The target is a plasmid stabilization protein from Bdellovibrionales, and the sequence used here may be a single domain of it.

Target sequence: MALYEIEEADQFLKDVEEAAVWILITNLEQSESLANKKVNDLKTDLDSLRERLRSYPESGEAGEVPGLRRFPIYEGRYSAKWIVIHSARLVTLVALSDSKYPRQLRQFHIDDDE

The site spans the N-terminal stretch from Met1 to Asp10, the region from Ile85 to Thr92, and the helical residues Glu51 and Arg54. The binder is an antibody Fv.

Starting design: VH: QVQLTESGPGLVAPSQSLSITCTVSGFSLTDYSVHWVRQPPGKGLEWLVVIRLDGDTDYNSALKSRLSISKDNSKSQVFLKMNSLQTDDTAMYYCARGTSMDYWGQGTTLTVSS VL: DIELTQSPATLSVTPGDSVSLSCRASQSVNRLLHWYQQKSHESPRLLIKYASRLESGIPSRFSGSGSGTDFTLSINSVETEDFGMYFCQQSESPPYTFGGGTKLEIK

Backbone model:
């Protein structure tokens, strides 16, 4: 079985960082240890996705555009999105979308445009 | 941090064999491919061979009969062998990580001379 | 084998000039084209990966564009540290060939 190398685009890395910050902030009021646990749950789900994609790059569902794959993580709160380049045995993680707060509606998120 | 270090014999007589080791740290050989690239003095870069996550390999077809590559994942080492050395094999030999070759070793010089 | 042709072979410029370096592939490499800088007595350094993605730690004056067979590396306002050799490389199909290089030198 051919294994795929995982590459993470800059936008994906930014999306993960933003998701982690959002999770931390929204749970800190209850408990610092709960907030840290929930951030760690996101990290664990991302690690599981990376391992799955090494062996099963075409898993998940078709995304918004041709060639885009997607898979829900973190109990469906986020949709991880990637493309597959079979000639290079490469998976590129391109985005992590927030299904509850679409980018245009997240006023206290970093950026509005993109 | 990610580091690759090449080690080899330096000076070798014609018709002898070369063995070069690339020792890596900061990443696992089960996660990234490793490439070998050489550069004759004052000349450009020539790709030689890749060994991938799963041990699959591809060779520069012009050199395939003289090259072999292997690795030991537990020792974090990649091994390049080249037989039937000639003076035009004199070059700097580099190992590099991944499809985009984002990290390179410092190189090791091979001189093939009587 | 996919041949990569870089032009010009040598480019002489004054610091502050903006320049473009060309890499043309003999057949499509899609976006699997990478750019490296090599200074004297140093290992190559990745600048741009997958045609247009700037590598972490590389100054934003570097940019890449293109897909298929025609690729461009652009340097906006060349600095003295930018002089050296520039290579393109494709990772679409083995052998993963390099271009012959462009030397960027001070005028």

Binder residues carry the prefix H: for the heavy chain or L: for the light chain, and unprefixed residues belong to the target. Numbering runs sequentially along each chain. Each mutant is compared with the parent sequence, meaning the best design so far. All structures and binding effects here are computed, not measured.

## Mutant 1

H:Ser33, in CDR-H1, hydrogen-bonds to Glu5. What happens when H:p.Ser33Thr keeps the hydroxyl and adds a methyl group?

Prediction: Binding is weaker, and the parent sequence stays. The mutant cannot be placed reliably on the target, so its contacts offer no explanation.

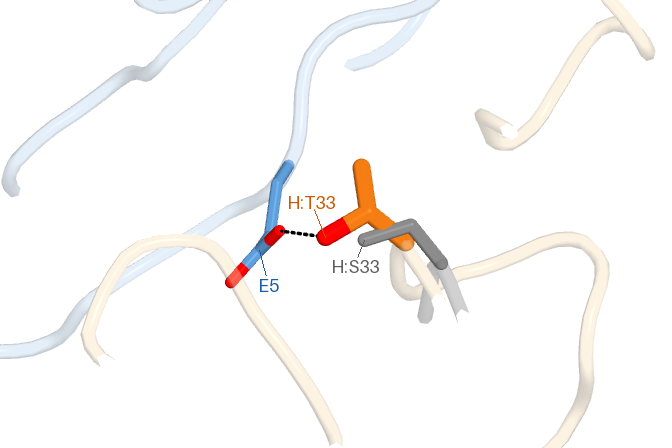
H:p.Ser33Thr beside Glu5, with the old side chain in gray, the new one in orange and the target in blue. Throughout, dashed lines are the polar contacts of just the one model drawn; the discussion ignores those that don't recur across predictions.

## Mutant 2

H:Thr99, in CDR-H3, hydrogen-bonds to Glu5 through its backbone. How does the aromatic replacement H:p.Thr99Tyr fare?

Prediction: This mutation weakens predicted binding and is dropped. Its binding geometry is uncertain, so crowding by the large ring is only a guess at the cause.

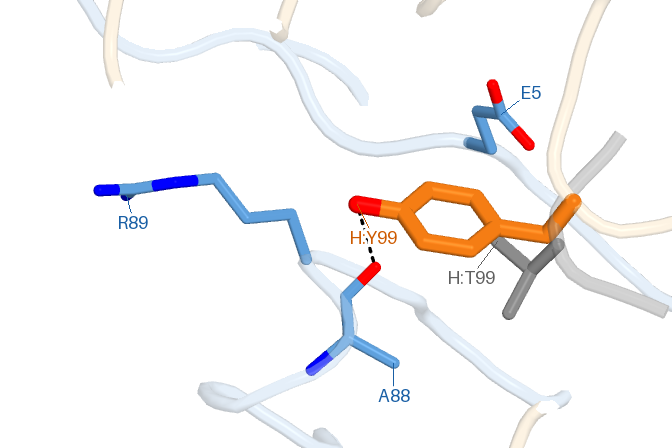
H:p.Thr99Tyr with Glu5, Ala88 and Arg89.

## Mutant 3

H:p.Ser33Asn swaps the hydroxyl that bonds to Glu5 for a slightly longer amide. What is the effect?

Prediction: Binding is much stronger, and this mutant becomes the parent sequence. H:Asn33 hydrogen-bonds to Glu5 through both side chain and backbone, and also rests against it. A compact, unbranched link to a good hydrogen-bond donor probably suits the space beside this carboxylate.

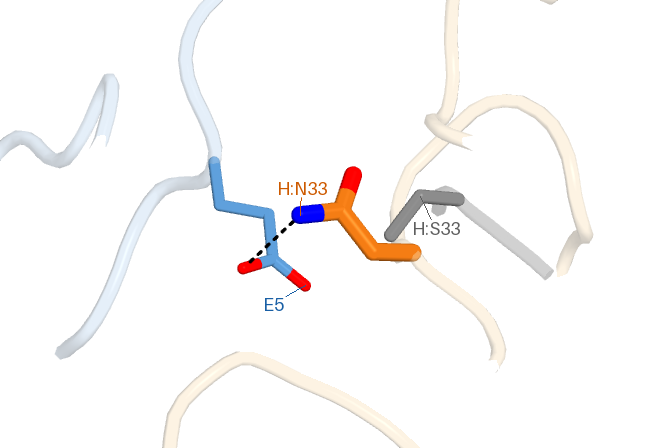
H:p.Ser33Asn next to Glu5.

## Mutant 4

H:Asn33 now lies against Glu5 and bonds to it through side chain and backbone. What does the imidazole of H:p.Asn33His do here?

Prediction: Predicted binding is far weaker, so asparagine remains. Histidine keeps the packing and backbone bond with Glu5, but its side chain bonds instead to the backbone of Ala88 and Arg89. L:Glu92 gains a backbone bond to Ser87, while L:Leu32 loses Ala88 and L:Arg53 loses Asp111. The ring may be too large to fit without disturbing the interface.

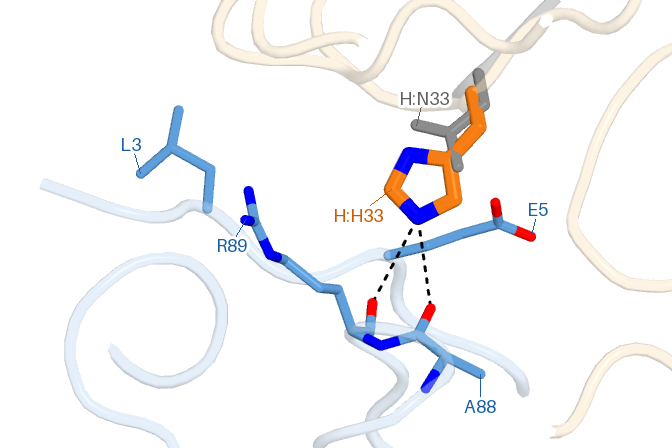
H:p.Asn33His among Leu3, Glu5, Ala88 and Arg89.

## Mutant 5

L:Lys49, a framework residue, only grazes Glu7. What follows from L:p.Lys49Arg, which keeps the positive charge and extends its reach?

Prediction: The mutant is expected to bind more weakly and is set aside. L:Arg49 does pack against Glu7 and form a salt bridge, so the contacts do not explain the loss. An added ion pair is no guarantee of improvement.

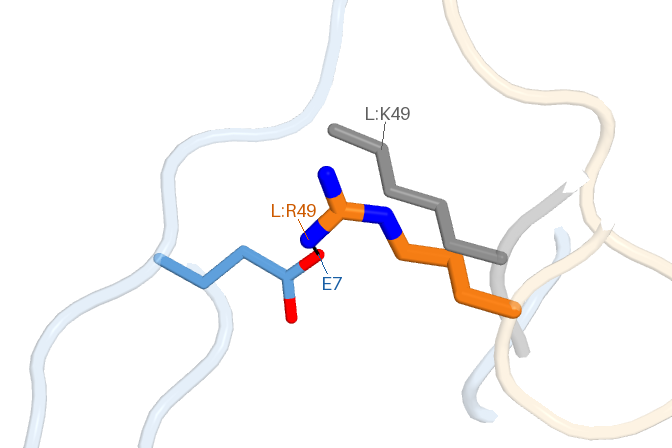
L:p.Lys49Arg near Glu7.

## Mutant 6

L:Glu92, in CDR-L3, hydrogen-bonds to Ser87. How does the design respond to the bulky indole of L:p.Glu92Trp?

Prediction: Binding is much weaker, and glutamate stays. No dependable model of the complex emerges. Tryptophan cannot accept a hydrogen bond as a carboxylate does, which may matter, but that cause is unconfirmed.

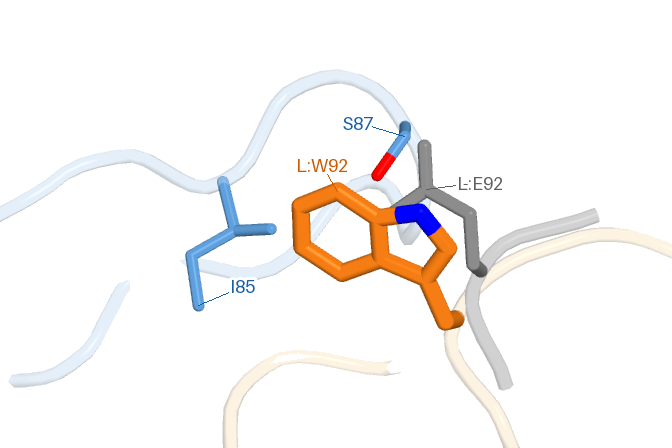
L:p.Glu92Trp with Ile85 and Ser87.

## Mutant 7

H:Asp31, in CDR-H1, packs against Arg54 and forms a salt bridge with it. What happens when H:p.Asp31His trades the negative charge for a polar ring?

Prediction: Much stronger predicted binding makes this the new parent sequence. H:His31 still packs against Arg54, and a hydrogen bond replaces the salt bridge. The flat ring may sit well against the arginine, and it probably tolerates nearby Glu51 better than an acid does.

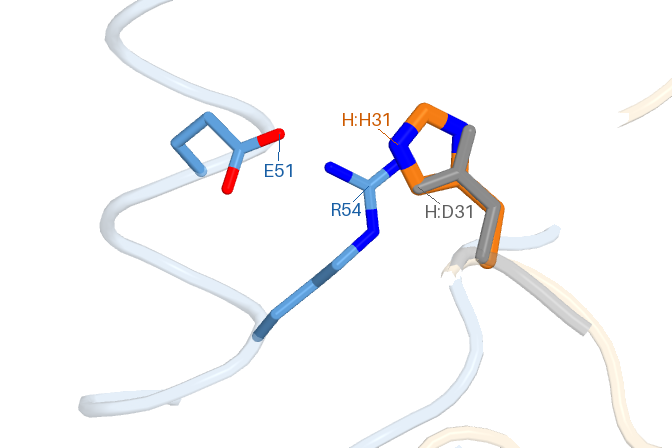
H:p.Asp31His beside Glu51 and Arg54.

## Mutant 8

H:His31 hydrogen-bonds to Arg54 and lies against it. What comes of H:p.His31Glu, which supplies an acid with a longer reach than aspartate?

Prediction: Computed binding is weaker, and histidine is retained. H:Glu31 packs against Arg54 and restores the salt bridge. Both acids therefore trail histidine, which suggests that pairing with Arg54 does not repay the cost of negative charge near Glu51.

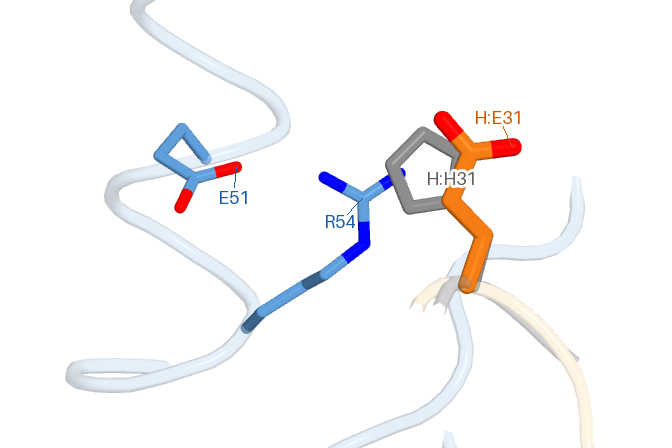
H:p.His31Glu beside Glu51 and Arg54.

## Mutant 9

H:Asn33 holds Glu5 through packing and through side-chain and backbone hydrogen bonds. How does H:p.Asn33Tyr, with a hydroxyl at the end of a large ring, compare?

Prediction: Binding is far weaker, leaving the parent sequence unchanged. Tyrosine keeps the packing and backbone bond with Glu5, but its side chain bonds to the backbone of Arg89. The antibody shifts on the target, H:His31 loses its hydrogen bond to Arg54, and L:Leu32 leaves Ala88. As with histidine here, the ring seems to overshoot Glu5.

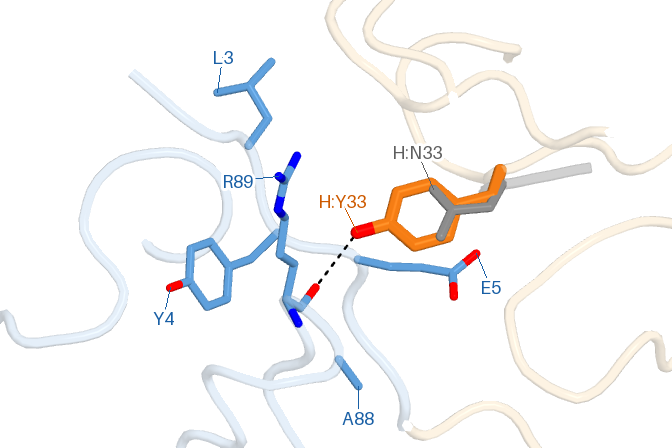
H:p.Asn33Tyr among Leu3, Tyr4, Glu5, Ala88 and Arg89.

## Mutant 10

L:Arg53, in CDR-L2, forms a salt bridge with Glu7. What results when L:p.Arg53Met puts a flexible, uncharged side chain there?

Prediction: The modelled binding is weaker, so arginine stays. Methionine finds no lasting contact with the target. L:Lys49 now packs against Glu7, but this apparently does not make up for the missing salt bridge.

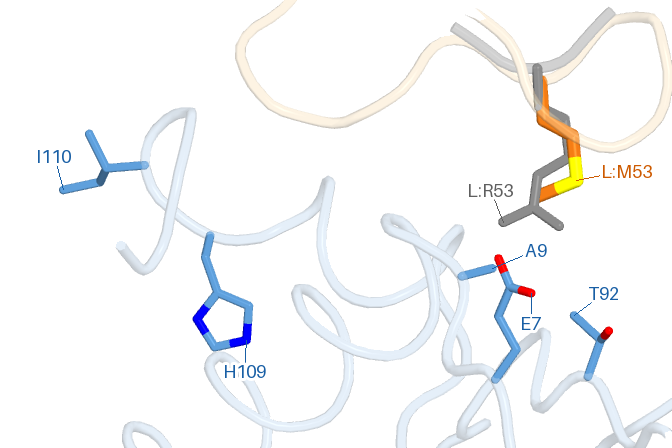
L:p.Arg53Met with Glu7, Ala9, Thr92, His109 and Ile110.

## Mutant 11

L:p.Arg53Phe replaces the same salt-bridge partner of Glu7 with a rigid aromatic ring. What does that change?

Prediction: Binding is again weaker, and the mutation is discarded. Phenylalanine makes no consistent target contact, although L:Lys49 packs against Glu7 and L:Tyr50 hydrogen-bonds to it. Neither hydrophobic replacement finds a surface to use, so the positive charge probably matters here.

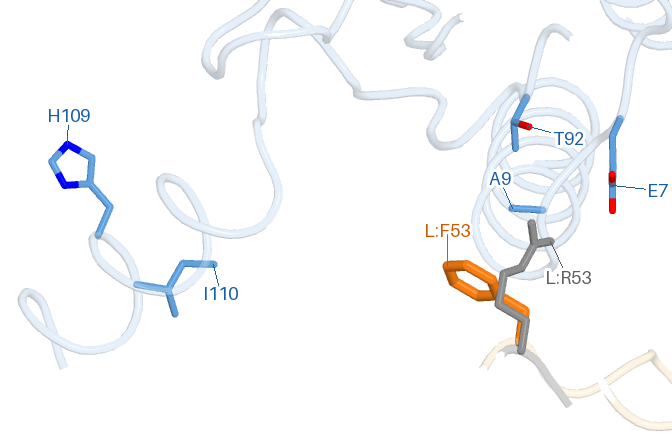
L:p.Arg53Phe with Glu7, Ala9, Thr92, His109 and Ile110.

## Mutant 12

In the current parent sequence, H:Thr99 hydrogen-bonds to Glu5 through both backbone and side chain. What is the effect of H:p.Thr99Val, which keeps the shape but swaps the hydroxyl for a methyl?

Prediction: Predicted binding is stronger, and the mutation is carried forward. H:Val99 keeps the backbone bond and packs against Glu5 and Leu90. H:Tyr32 gains packing with Glu5 as H:Asn33 loses it. Nonpolar contact with Leu90 seems worth more than the hydroxyl's bond, and the tyrosine mutant suggests that the side chain should stay small.

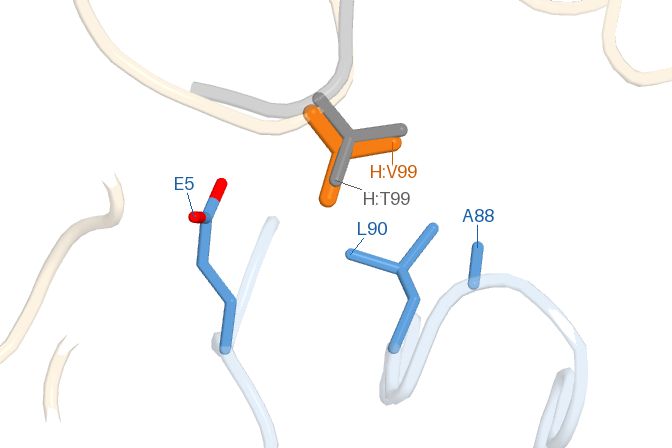
H:p.Thr99Val with Glu5, Ala88 and Leu90.

## Mutant 13

H:Tyr32, in CDR-H1, rests against Glu5. What happens when H:p.Tyr32Trp enlarges the ring system?

Prediction: Binding is about the same, and the parent sequence is kept. Tryptophan packs against Glu5 as tyrosine does, and its extra surface finds no new partner.

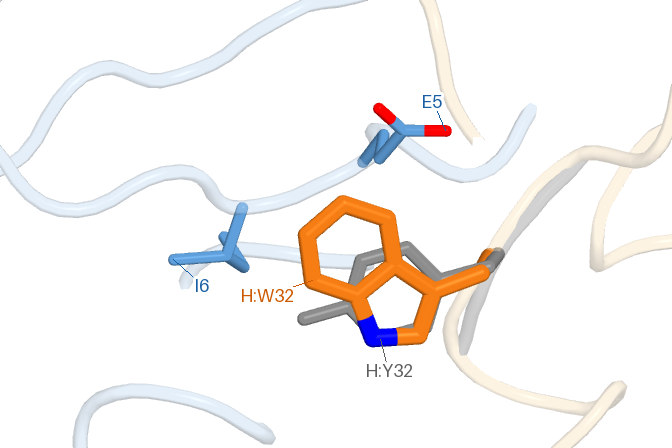
H:p.Tyr32Trp near Glu5 and Ile6.

## Mutant 14

H:Leu53, in CDR-H2, packs along Leu3, Tyr4 and Glu5. How does the shorter, polar side chain of H:p.Leu53Thr perform?

Prediction: Far weaker computed binding keeps leucine in place. Threonine gives up that packing for a hydrogen bond to the backbone of Ala2. H:Asn33 regains packing with Glu5, but H:Tyr32 loses it, H:Asp54 loses its bond to the Leu3 backbone, and H:Val99 leaves Leu90. Leucine's nonpolar bulk probably seats the heavy chain against the target's N-terminal stretch.

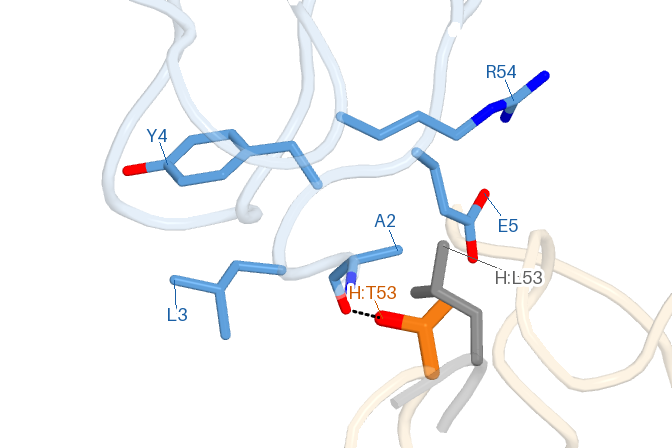
H:p.Leu53Thr with Ala2, Leu3, Tyr4, Glu5 and Arg54.

## Mutant 15

L:Glu92 hydrogen-bonds to Ser87. What follows when L:p.Glu92Leu substitutes a nonpolar side chain of similar size?

Prediction: The mutant is expected to bind much more weakly and is not kept. Leucine only brushes Ser87, and H:Val99 loses its packing with Glu5. L:Asn30 and L:Arg31 gain contact with Asp111, and L:Lys49 forms a salt bridge with Glu7. Since leucine and tryptophan both fare badly, the loss of a polar partner for Ser87 is a likelier cause than size alone.

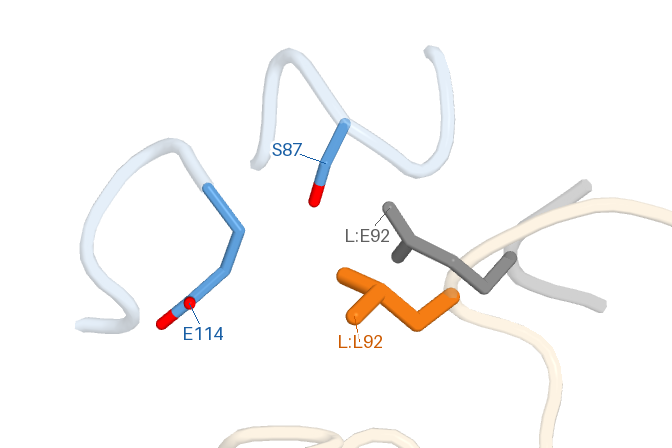
L:p.Glu92Leu with Ser87 and Glu114.

## Mutant 16

H:Tyr32 packs against Glu5. What does removing its hydroxyl with H:p.Tyr32Phe do?

Prediction: Predicted binding is essentially unchanged, and tyrosine stays. Phenylalanine makes the same contact with Glu5, which suggests that the hydroxyl contributes little.

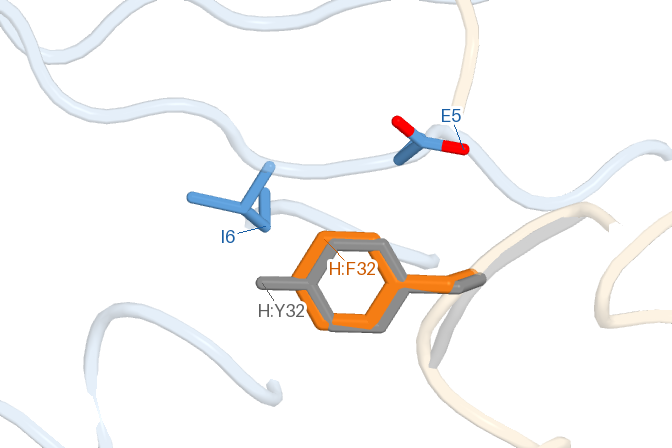
H:p.Tyr32Phe near Glu5 and Ile6.

## The resulting design

The best design overall is mutant 12, which combines H:p.Asp31His, H:p.Ser33Asn and H:p.Thr99Val. Its predicted binding is much stronger than that of the starting design, and its interface is modelled with confidence.

Final design: VH: QVQLTESGPGLVAPSQSLSITCTVSGFSLTHYNVHWVRQPPGKGLEWLVVIRLDGDTDYNSALKSRLSISKDNSKSQVFLKMNSLQTDDTAMYYCARGVSMDYWGQGTTLTVSS VL: DIELTQSPATLSVTPGDSVSLSCRASQSVNRLLHWYQQKSHESPRLLIKYASRLESGIPSRFSGSGSGTDFTLSINSVETEDFGMYFCQQSESPPYTFGGGTKLEIK

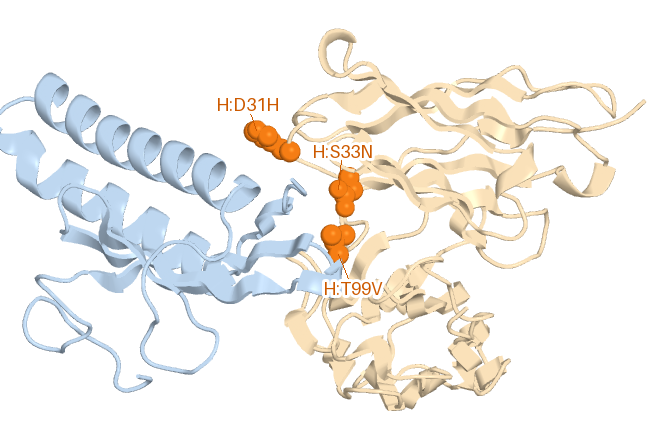
The final complex, with the target in pale blue, the binder in pale orange and the side chains that differ from the start as orange spheres.

## What this target wants

The predictions favor a close fit around Glu5, which takes backbone hydrogen bonds from H:Asn33 and H:Val99. Asparagine is the best residue tried at H:33, although its side-chain bond is absent from the final model, so fit may matter as much as that bond. H:99 favors a small nonpolar side chain that reaches Leu90, and H:53 favors leucine's bulk along Leu3 to Glu5. Any of the aromatics tried serves at H:32.

Around this core, the predictions favor histidine at H:31, which bonds to both Glu51 and Arg54 in the final model, a positive charge at L:53 for Glu7, and glutamate at L:92 for Ser87. Other contacts remain untested by mutation: H:Asp54 with Leu3, H:Arg52 and H:Asp56 with Arg89, L:Leu32 with Ile85 and Ala88, and L:Tyr50 with Glu7 and Leu90.

The predictions argue against rings or threonine at H:33, tyrosine at H:99, threonine at H:53, and hydrophobic replacements at L:53 or L:92. They also caution against choosing a residue for its salt bridge alone, since acids at H:31 and arginine at L:49 form one yet give weaker predicted binding than the residues retained.